A tryptophan lies on a strand of the target, a DUF5655 domain-containing protein, beside a tyrosine and amid a site of sheet and loops. The binder is a nanobody, numbered sequentially along its chain rather than by an antibody scheme. Structures and effects alike come from comparing computed interfaces, not from measurement.

Target: MAQQRPASAESTPEQVFSNSPERLRIYEAVGRALSGAVPATVHTTISQVAFRNRRGFAYVWNPRRHLKTDVPAVLSIVLPRRLESSRFKEIVHPSPGVWMHHLELRTVEDIDDEVAGWLEEAFAAAG

Starting binder: QVQLVESGGGLVQPGRSLRLSCAASGYISEFWLMAWYRQAPGKQRELVASILLEDYIYYADSVKGRFTISRDNGKNTVYLQMNSLKPEDTAVYYCNVGGPTYWGQGTQVTVSS

In silico complex, binder last:
Amino acid sequence: MAQQRPASAESTPEQVFSNSPERLRIYEAVGRALSGAVPATVHTTISQVAFRNRRGFAYVWNPRRHLKTDVPAVLSIVLPRRLESSRFKEIVHPSPGVWMHHLELRTVEDIDDEVAGWLEEAFAAAG
Amino acid sequence: QVQLVESGGGLVQPGRSLRLSCAASGYISEFWLMAWYRQAPGKQRELVASILLEDYIYYADSVKGRFTISRDNGKNTVYLQMNSLKPEDTAVYYCNVGGPTYWGQGTQVTVSS
């Protein structure tokens, strides 16, 4: 009930992704993969869009805001286990039972059934 | 390409507080893990606390309730507030970013009578 939004000017996905149609299409594909399967909520900050159950489990962000890269977007997926896939640019292990996987997204086709399955698992683990 | 500089260590009496700072010289992503480790003489380096985004904060059992990790993204700085210090907290404290990629030189914390 008492859910609070950021106090300053609200961020939108358009602002996070610099009004880039390319990035927005990719972000929207992540949203579609989730909204068709799980009731995640969305929290948008100036730097990222977070998909949440009880806590954040998937994040879409724009790496080109601060890094020299041609990658349009990154999807970061949090799971209680380390995924075995060569698709991840980097896997971060902040604590026991928490693994964050960074998936570079170049086209909407990168968000396939395998990614959707990971997102569903991550949503369930974040409950 | 990132350099980390720890500060805030020193000699203090048991029960006192210290605040450690770790300033990064270049951009650090909020999606990279920021952590404090410590190493006491003759012991292995151990994780003390880590922070990833706002949602993922971890503390070792030995410091939980006494230490608080925080970050200031605007300053590329991570802090460790250490309250109720004990002699067993004596160690060199190291800042770490993004797994094994970047380490600071360390700052000595000594808690002694």
């Amino acid at each position: 009930m008492a859910q609070q939004r950021p106090a300053s000017a609200e961020s939108t996905p358009e602002q996070v992704f610099s009004n880039s149609p390319e990035r927005l299409r990719i972000y929207e594909a992540v949203g579609r993969a989730l909204s068709g399967a799980v009731p995640a909520t969305v929290h948008t900050t100036i730097s990222q869009v977070a998909f949440r159950n009880r806590r954040g489990f998937a994040y879409v962000w724009n790496p080109r805001r601060h890094l020299k890269t041609d990658v349009p977007a990154v999807l970061s997926i949090v799971l209680p286990r380390r995924l075995e896939s060569s698709r991840f640019k980097e896997i971060v292990h902040p604590s026991p039972g928490v693994w964050m996987h960074h998936l570079e997204l170049r086209t909407v086709e990168d968000i396939d059934d395998e990614v959707a399955g990971w997102l569903e698992e991550a949503f369930a683990a974040a409950g | 390409q990132v350099q980390l500089v720890e500060s805030g260590g020193g000699l203090v009496q048991p029960g006192r507080s210290l605040r450690l700072s770790c300033a990064a010289s270049g951009y650090i992503s909020e999606f990279w893990l920021m952590a404090w480790y410590r190493q006491a003489p003759g012991k292995q380096r151990e994780l003390v606390a880590s922070i990833l985004l706002e949602d993922y904060i971890y503390y070792a059992d030995s410091v939980k309730g006494r230490f608080t990790i925080s970050r200031d993204n605007g300053k590329n700085t991570v802090y460790l507030q250490m309250n109720s210090l004990k002699p067993e907290d004596t160690a060199v404290y190291y800042c770490n970013v993004g797994g094994p990629t970047y380490w600071g030189q360390g700052t000595q914390v000594t808690v002694s009578s």

Each design makes substitutions in the baseline, the best binder so far.

## Design 1

Problem: Does changing isoleucine 28 to arginine, glutamate 30 to threonine and leucine 53 to phenylalanine damage the interface?

Solution: No, predicted binding improves, making this the baseline. In CDR2, Leu53 touches only target Tyr59, whereas Phe53 also reaches Gln48, Ser76 and Met100 in a shifted pose. That broader packing may outweigh the hydrogen bond CDR1's Glu30 gives up with target Ser47. Arg28 only grazes the target.

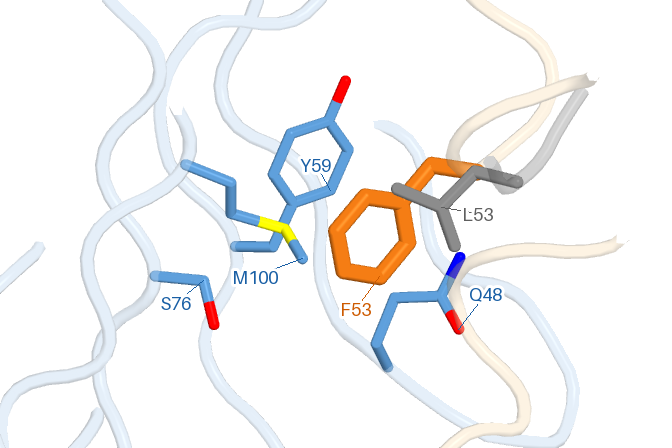
Leucine 53 to phenylalanine, with the old side chain gray, the new orange, and target Gln48, Tyr59, Ser76 and Met100 blue. Each close-up shows one of several predicted models, with close polar atoms joined by dashes; only those that persist from model to model count as bonds in the text.

## Design 2

Problem: What would you expect from serine 50 to arginine with leucine 52 to tyrosine?

Solution: Much weaker predicted binding. Arg50 hydrogen-bonds to the target's Pro94 backbone and Tyr52 adds packing, but the pose shifts and binder Tyr58 leaves target Ser95 and Pro96. The extra CDR2 bulk may displace it.

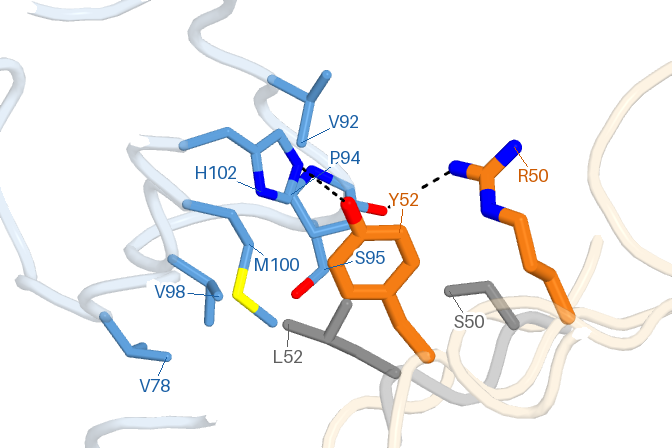
Serine 50 to arginine and leucine 52 to tyrosine, near target Val92, Pro94 and Met100.

## Design 3

Problem: Do tyrosine 27 to glutamate, serine 50 to asparagine and tyrosine 56 to threonine affect binding?

Solution: They seem to: modelled binding weakens greatly. No reliable pose emerges, possibly because two rings disappear: Tyr27 from target His66, and Tyr56 from target Arg55, Val78 and Val98.

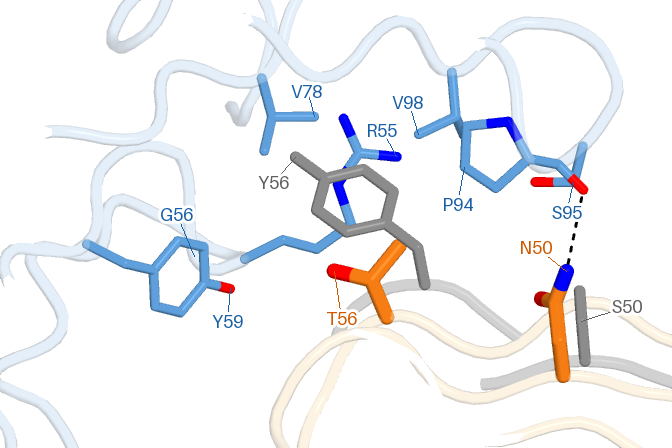
Tyrosine 56 to threonine and serine 50 to asparagine, near target Arg55, Val78 and Pro94.

## Design 4

Problem: Do leucine 52 to tryptophan, aspartate 55 to glutamate and tyrosine 56 to aspartate help or hurt?

Solution: They hurt predicted binding badly. Trp52 packs more widely, but the binder moves. Glu55 keeps its charge yet loses the salt bridge to target Arg52, and small, charged Asp56 abandons the target valines that tyrosine covers.

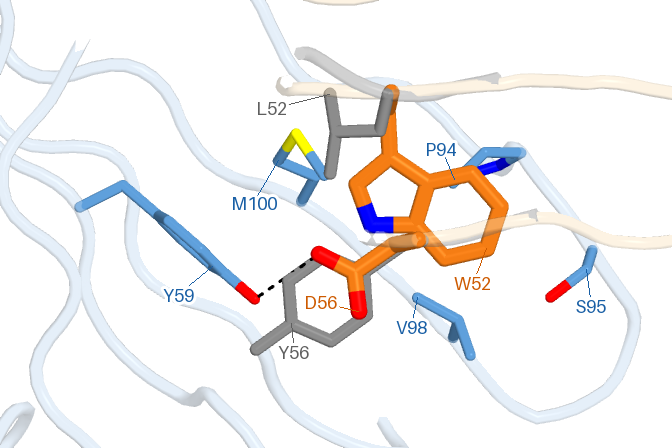
Tyrosine 56 to aspartate and leucine 52 to tryptophan, near target Tyr59 and Met100, with the old binder overlaid on the new pose.

## Design 5

Problem: Should tyrosine 27 to serine, serine 29 to asparagine and leucine 52 to glycine leave binding intact?

Solution: No, the prediction is far worse, with no dependable pose. The original residues rest on target His66, Leu67 and Met100 respectively, so lost packing is a plausible cause.

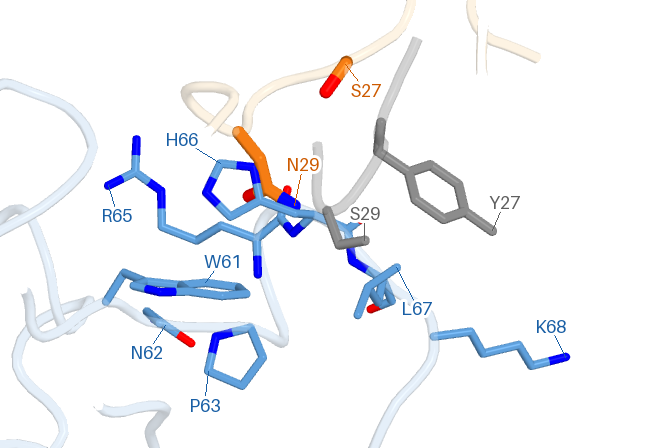
Tyrosine 27 to serine and serine 29 to asparagine, overlaid on the earlier pose near target His66 and Leu67.

## Design 6

Problem: Is binding preserved with serine 29 to threonine and leucine 52 to phenylalanine?

Solution: No, it is predicted to fall. Thr29 trades packing on target Leu67 for a brush with His66, while Phe52 keeps target Met100 and adds Val78 and Val98. These contacts do not clearly explain the decline.

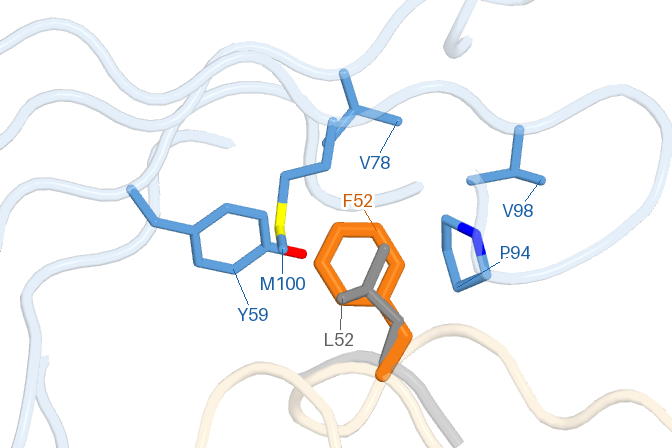
Leucine 52 to phenylalanine, near target Val78, Val98 and Met100.

## Design 7

Problem: Would arginine 28 to isoleucine, phenylalanine 31 to histidine and leucine 33 to serine harm the interface?

Solution: No, computed binding benefits, and all three join the baseline. Like phenylalanine, His31 lies against target Trp61, but it also hydrogen-bonds to Gln48 and, through its backbone, His102. Binder Trp32 leaves target Trp61 and bonds to Glu90. Ser33 retains target Pro94, and Ile28 makes no lasting contact. The new polar pairings may explain the gain.

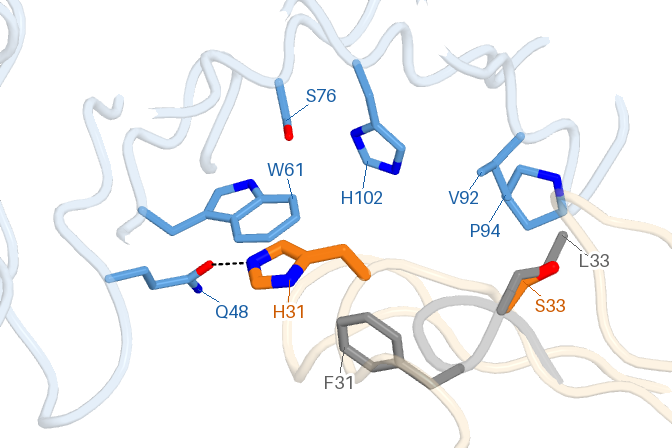
Phenylalanine 31 to histidine and leucine 33 to serine, near target Gln48, Trp61 and Pro94, with the old binder overlaid on the new pose.

## Design 8

Problem: What might tyrosine 27 to histidine, leucine 52 to phenylalanine and tyrosine 58 to methionine do?

Solution: They greatly weaken predicted binding, leaving the pose uncertain. Aromatic rings suit proline, so methionine may poorly replace Tyr58 against target Pro96, though the other substitutions could matter equally.

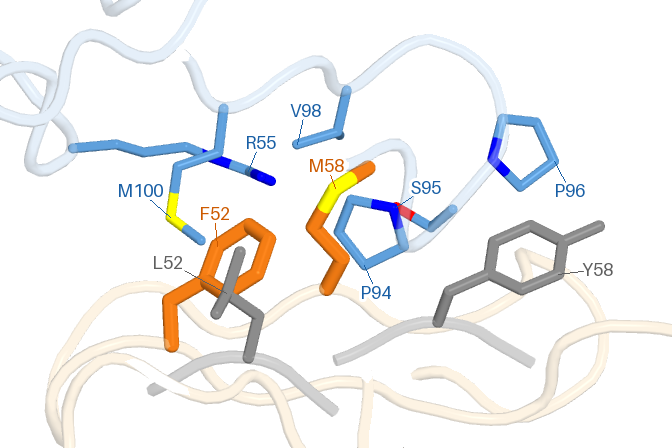
Leucine 52 to phenylalanine and tyrosine 58 to methionine, near target Pro94, Pro96 and Met100.

## Design 9

Problem: Do histidine 31 to phenylalanine, tryptophan 32 to aspartate and leucine 52 to valine alter binding?

Solution: Apparently so: modelled binding drops sharply. Val52 keeps leucine's partners, but the pose shifts and CDR1 loses its hydrogen bonds to target Gln48, His102 and Glu90. That glutamate may also repel binder Asp32.

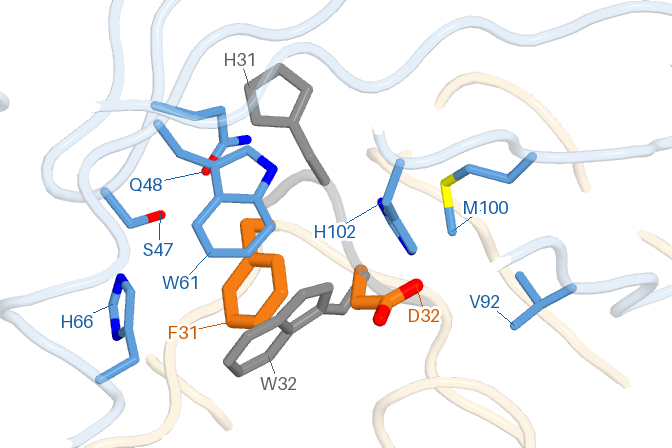
Histidine 31 to phenylalanine and tryptophan 32 to aspartate, near target Gln48 and His102, with the old binder overlaid on the new pose.

## Design 10

Problem: Does it help or hurt to change phenylalanine 53 to tyrosine, tyrosine 56 to phenylalanine and tyrosine 58 to alanine?

Solution: It hurts the prediction severely, and no trustworthy pose remains. Removing Tyr56's hydroxyl may break its bond to the target's Gly56 backbone, while Ala58 offers little to cover target Ser95 and Pro96.

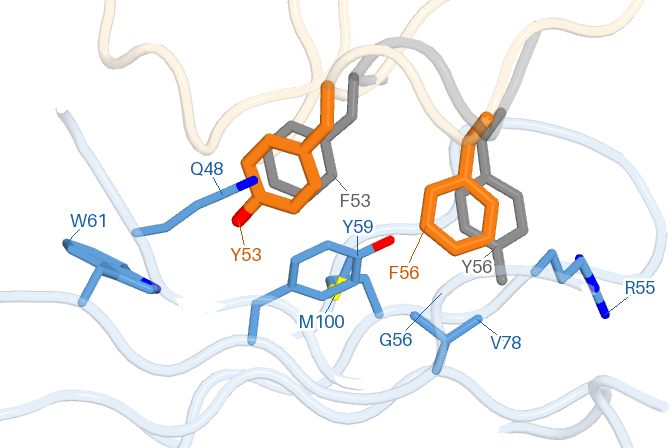
Tyrosine 56 to phenylalanine and phenylalanine 53 to tyrosine, near target Gly56, Tyr59 and Met100.

## Design 11

Problem: Should histidine 31 to methionine, tryptophan 32 to aspartate and serine 33 to isoleucine change binding?

Solution: Yes, much for the worse in the model. The binder shifts, and although Ile33 gains target Val92, Met31 touches target Gln48 without bonding and Asp32 loses target Glu90. Added packing seems not to repay these polar losses.

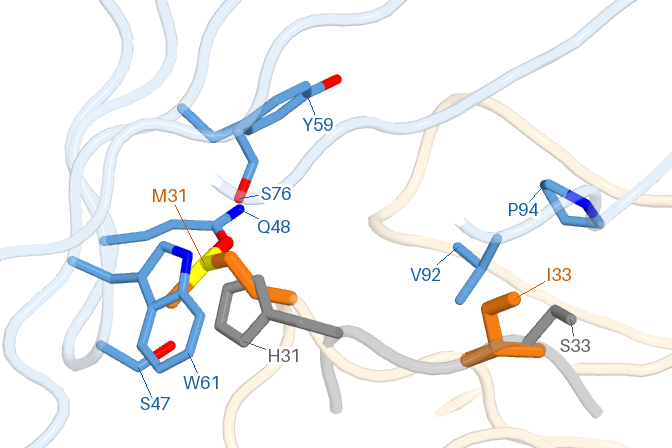
Histidine 31 to methionine and serine 33 to isoleucine, near target Gln48, Trp61 and Val92.

## Design 12

Problem: Does binding hold with aspartate 55 to glutamate, tyrosine 56 to proline and glycine 98 to alanine?

Solution: No, expected binding is greatly reduced, with no credible pose. Proline removes the aromatic ring from target Val78 and Val98 and may distort CDR2 beside its salt bridge. CDR3's original glycine only skims target Val92.

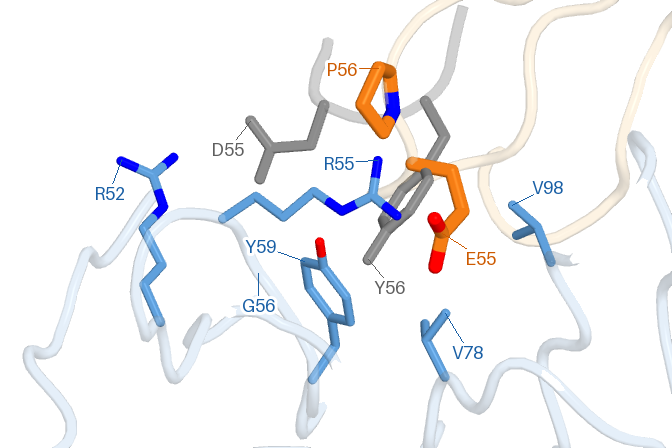
Tyrosine 56 to proline and aspartate 55 to glutamate, overlaid on the earlier pose near target Arg52 and Val78.

## Design 13

Problem: Do histidine 31 to methionine, serine 33 to valine and proline 100 to glycine damage the interface?

Solution: Yes, predicted binding suffers. Val33 adds target Met100, but neither Met31 nor CDR3's Gly100 holds a contact. The pose shifts and binder Trp32 leaves target Glu90, again suggesting that CDR1's hydrogen bonds matter.

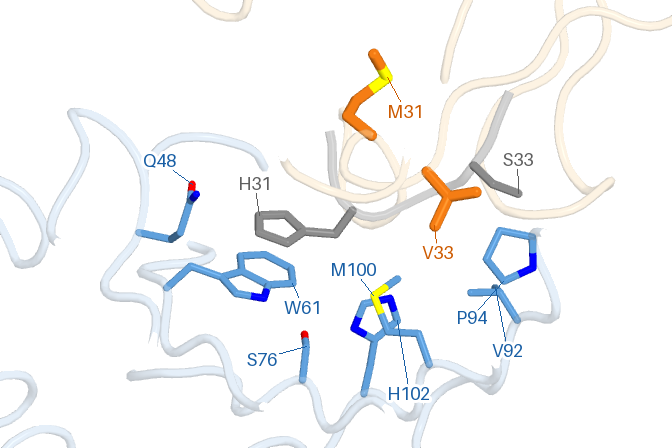
Histidine 31 to methionine and serine 33 to valine, near target Gln48, Pro94 and Met100.

## Design 14

Problem: What do you expect of histidine 31 to tryptophan, leucine 52 to glutamate and phenylalanine 53 to tyrosine?

Solution: Far weaker computed binding, without a reliable pose. Glu52 may bury a charge where leucine meets the target's nonpolar Pro94 and Met100, and Trp31 may be too large for histidine's place.

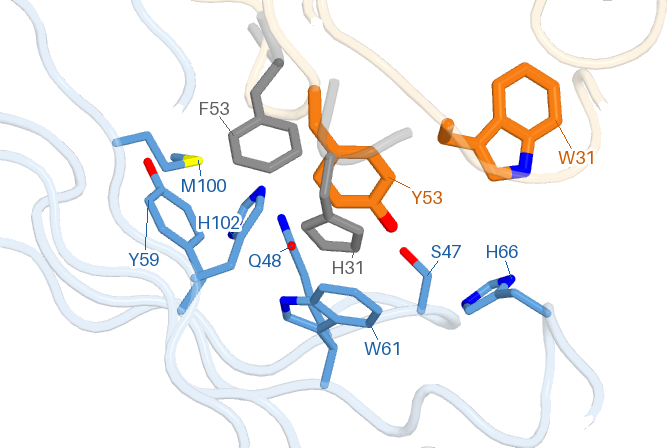
Histidine 31 to tryptophan and phenylalanine 53 to tyrosine, overlaid on the earlier pose near target Gln48, Tyr59 and Trp61.

## Design 15

Problem: Is binding affected by tyrosine 56 to isoleucine with glycine 98 to aspartate?

Solution: It seems so: predicted binding falls steeply. Ile56 reaches only target Tyr59, giving up tyrosine's packing and backbone bond. Asp98 settles against target Val92, while binder Trp32 loses target Glu90.

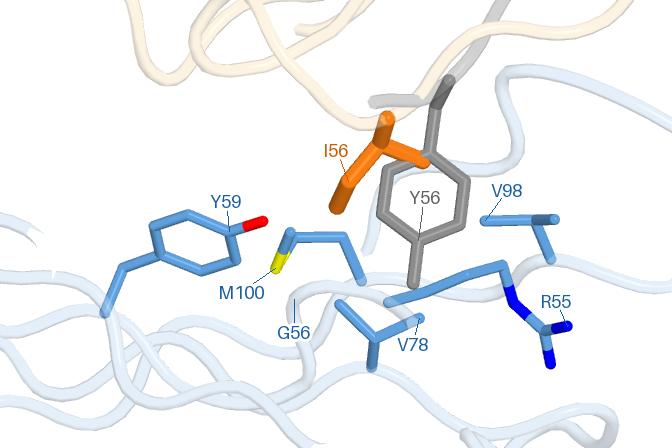
Tyrosine 56 to isoleucine, near target Gly56, Tyr59, Val78 and Val98.

## Design 16

Problem: Do phenylalanine 53 to tyrosine and glycine 99 to phenylalanine help or hurt?

Solution: They hurt modelled binding greatly. Tyr53 keeps the same partners, while CDR3's Phe99 presses against target Glu90, Val92 and His102. It may crowd CDR1, which loses its bonds to that glutamate and histidine.

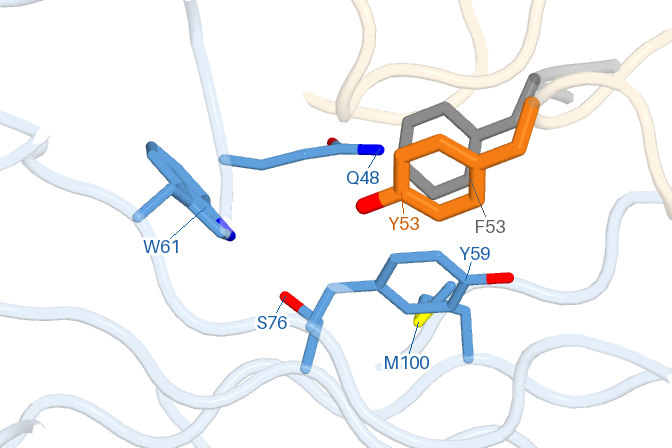
Phenylalanine 53 to tyrosine, near target Gln48, Tyr59 and Met100.

## Design 17

Problem: Should serine 29 to threonine and phenylalanine 53 to valine leave binding intact or change it?

Solution: They change predicted binding for the better, and both are kept. Where Ser29 has no lasting contact, threonine, one methyl larger, nestles against target Trp61, His66 and Leu67. Val53 loses target Gln48 but retains Tyr59 and Met100, so a ring appears unnecessary. Thr29 also occurs in the weaker Design 6, suggesting that context matters.

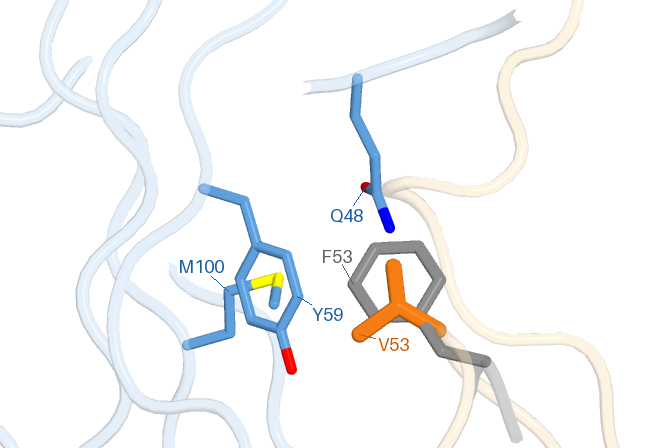
Phenylalanine 53 to valine, near target Gln48, Tyr59 and Met100.

## What the target wants

Design 17 is the best overall, with a confident model and far better predicted binding than the start. It carries Thr29, Thr30, His31, Ser33 and Val53.

Final binder: QVQLVESGGGLVQPGRSLRLSCAASGYITTHWSMAWYRQAPGKQRELVASILVEDYIYYADSVKGRFTISRDNGKNTVYLQMNSLKPEDTAVYYCNVGGPTYWGQGTQVTVSS

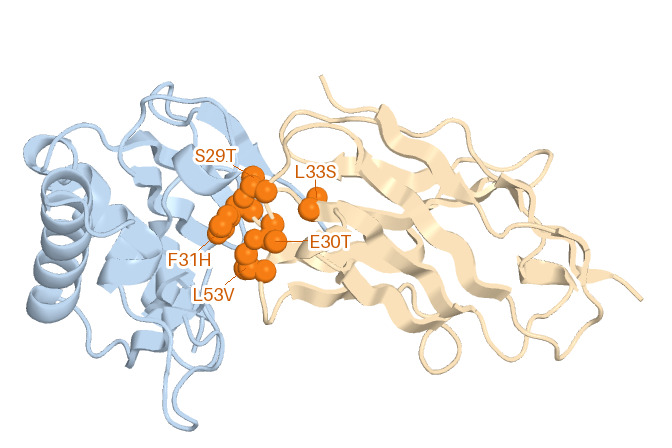
The final complex, with the target pale blue, the binder pale orange and side chains that differ from the start as orange spheres.

Because the substitutions come in groups, individual preferences are inferences. In CDR1, the predictions favor rings that hydrogen-bond: His31 to target Gln48 and Trp32 to target Glu90. Binder Tyr27 and Thr29 supply packing around target Leu67.

In CDR2, they favor moderate hydrophobic side chains, Leu52 and Val53, over target Met100, and acidic Glu54 and Asp55 beside target Arg52. Binder Tyr56 covers target Val78 and Val98 while bonding to the Gly56 backbone, and binder Tyr58 covers target Pro96.

The predictions discourage replacing binder Leu52 or these CDR2 tyrosines, putting aspartate at position 32, and enlarging CDR3's Gly98 or Gly99. Above all, they disfavor bulk that adds packing at the expense of existing hydrogen bonds.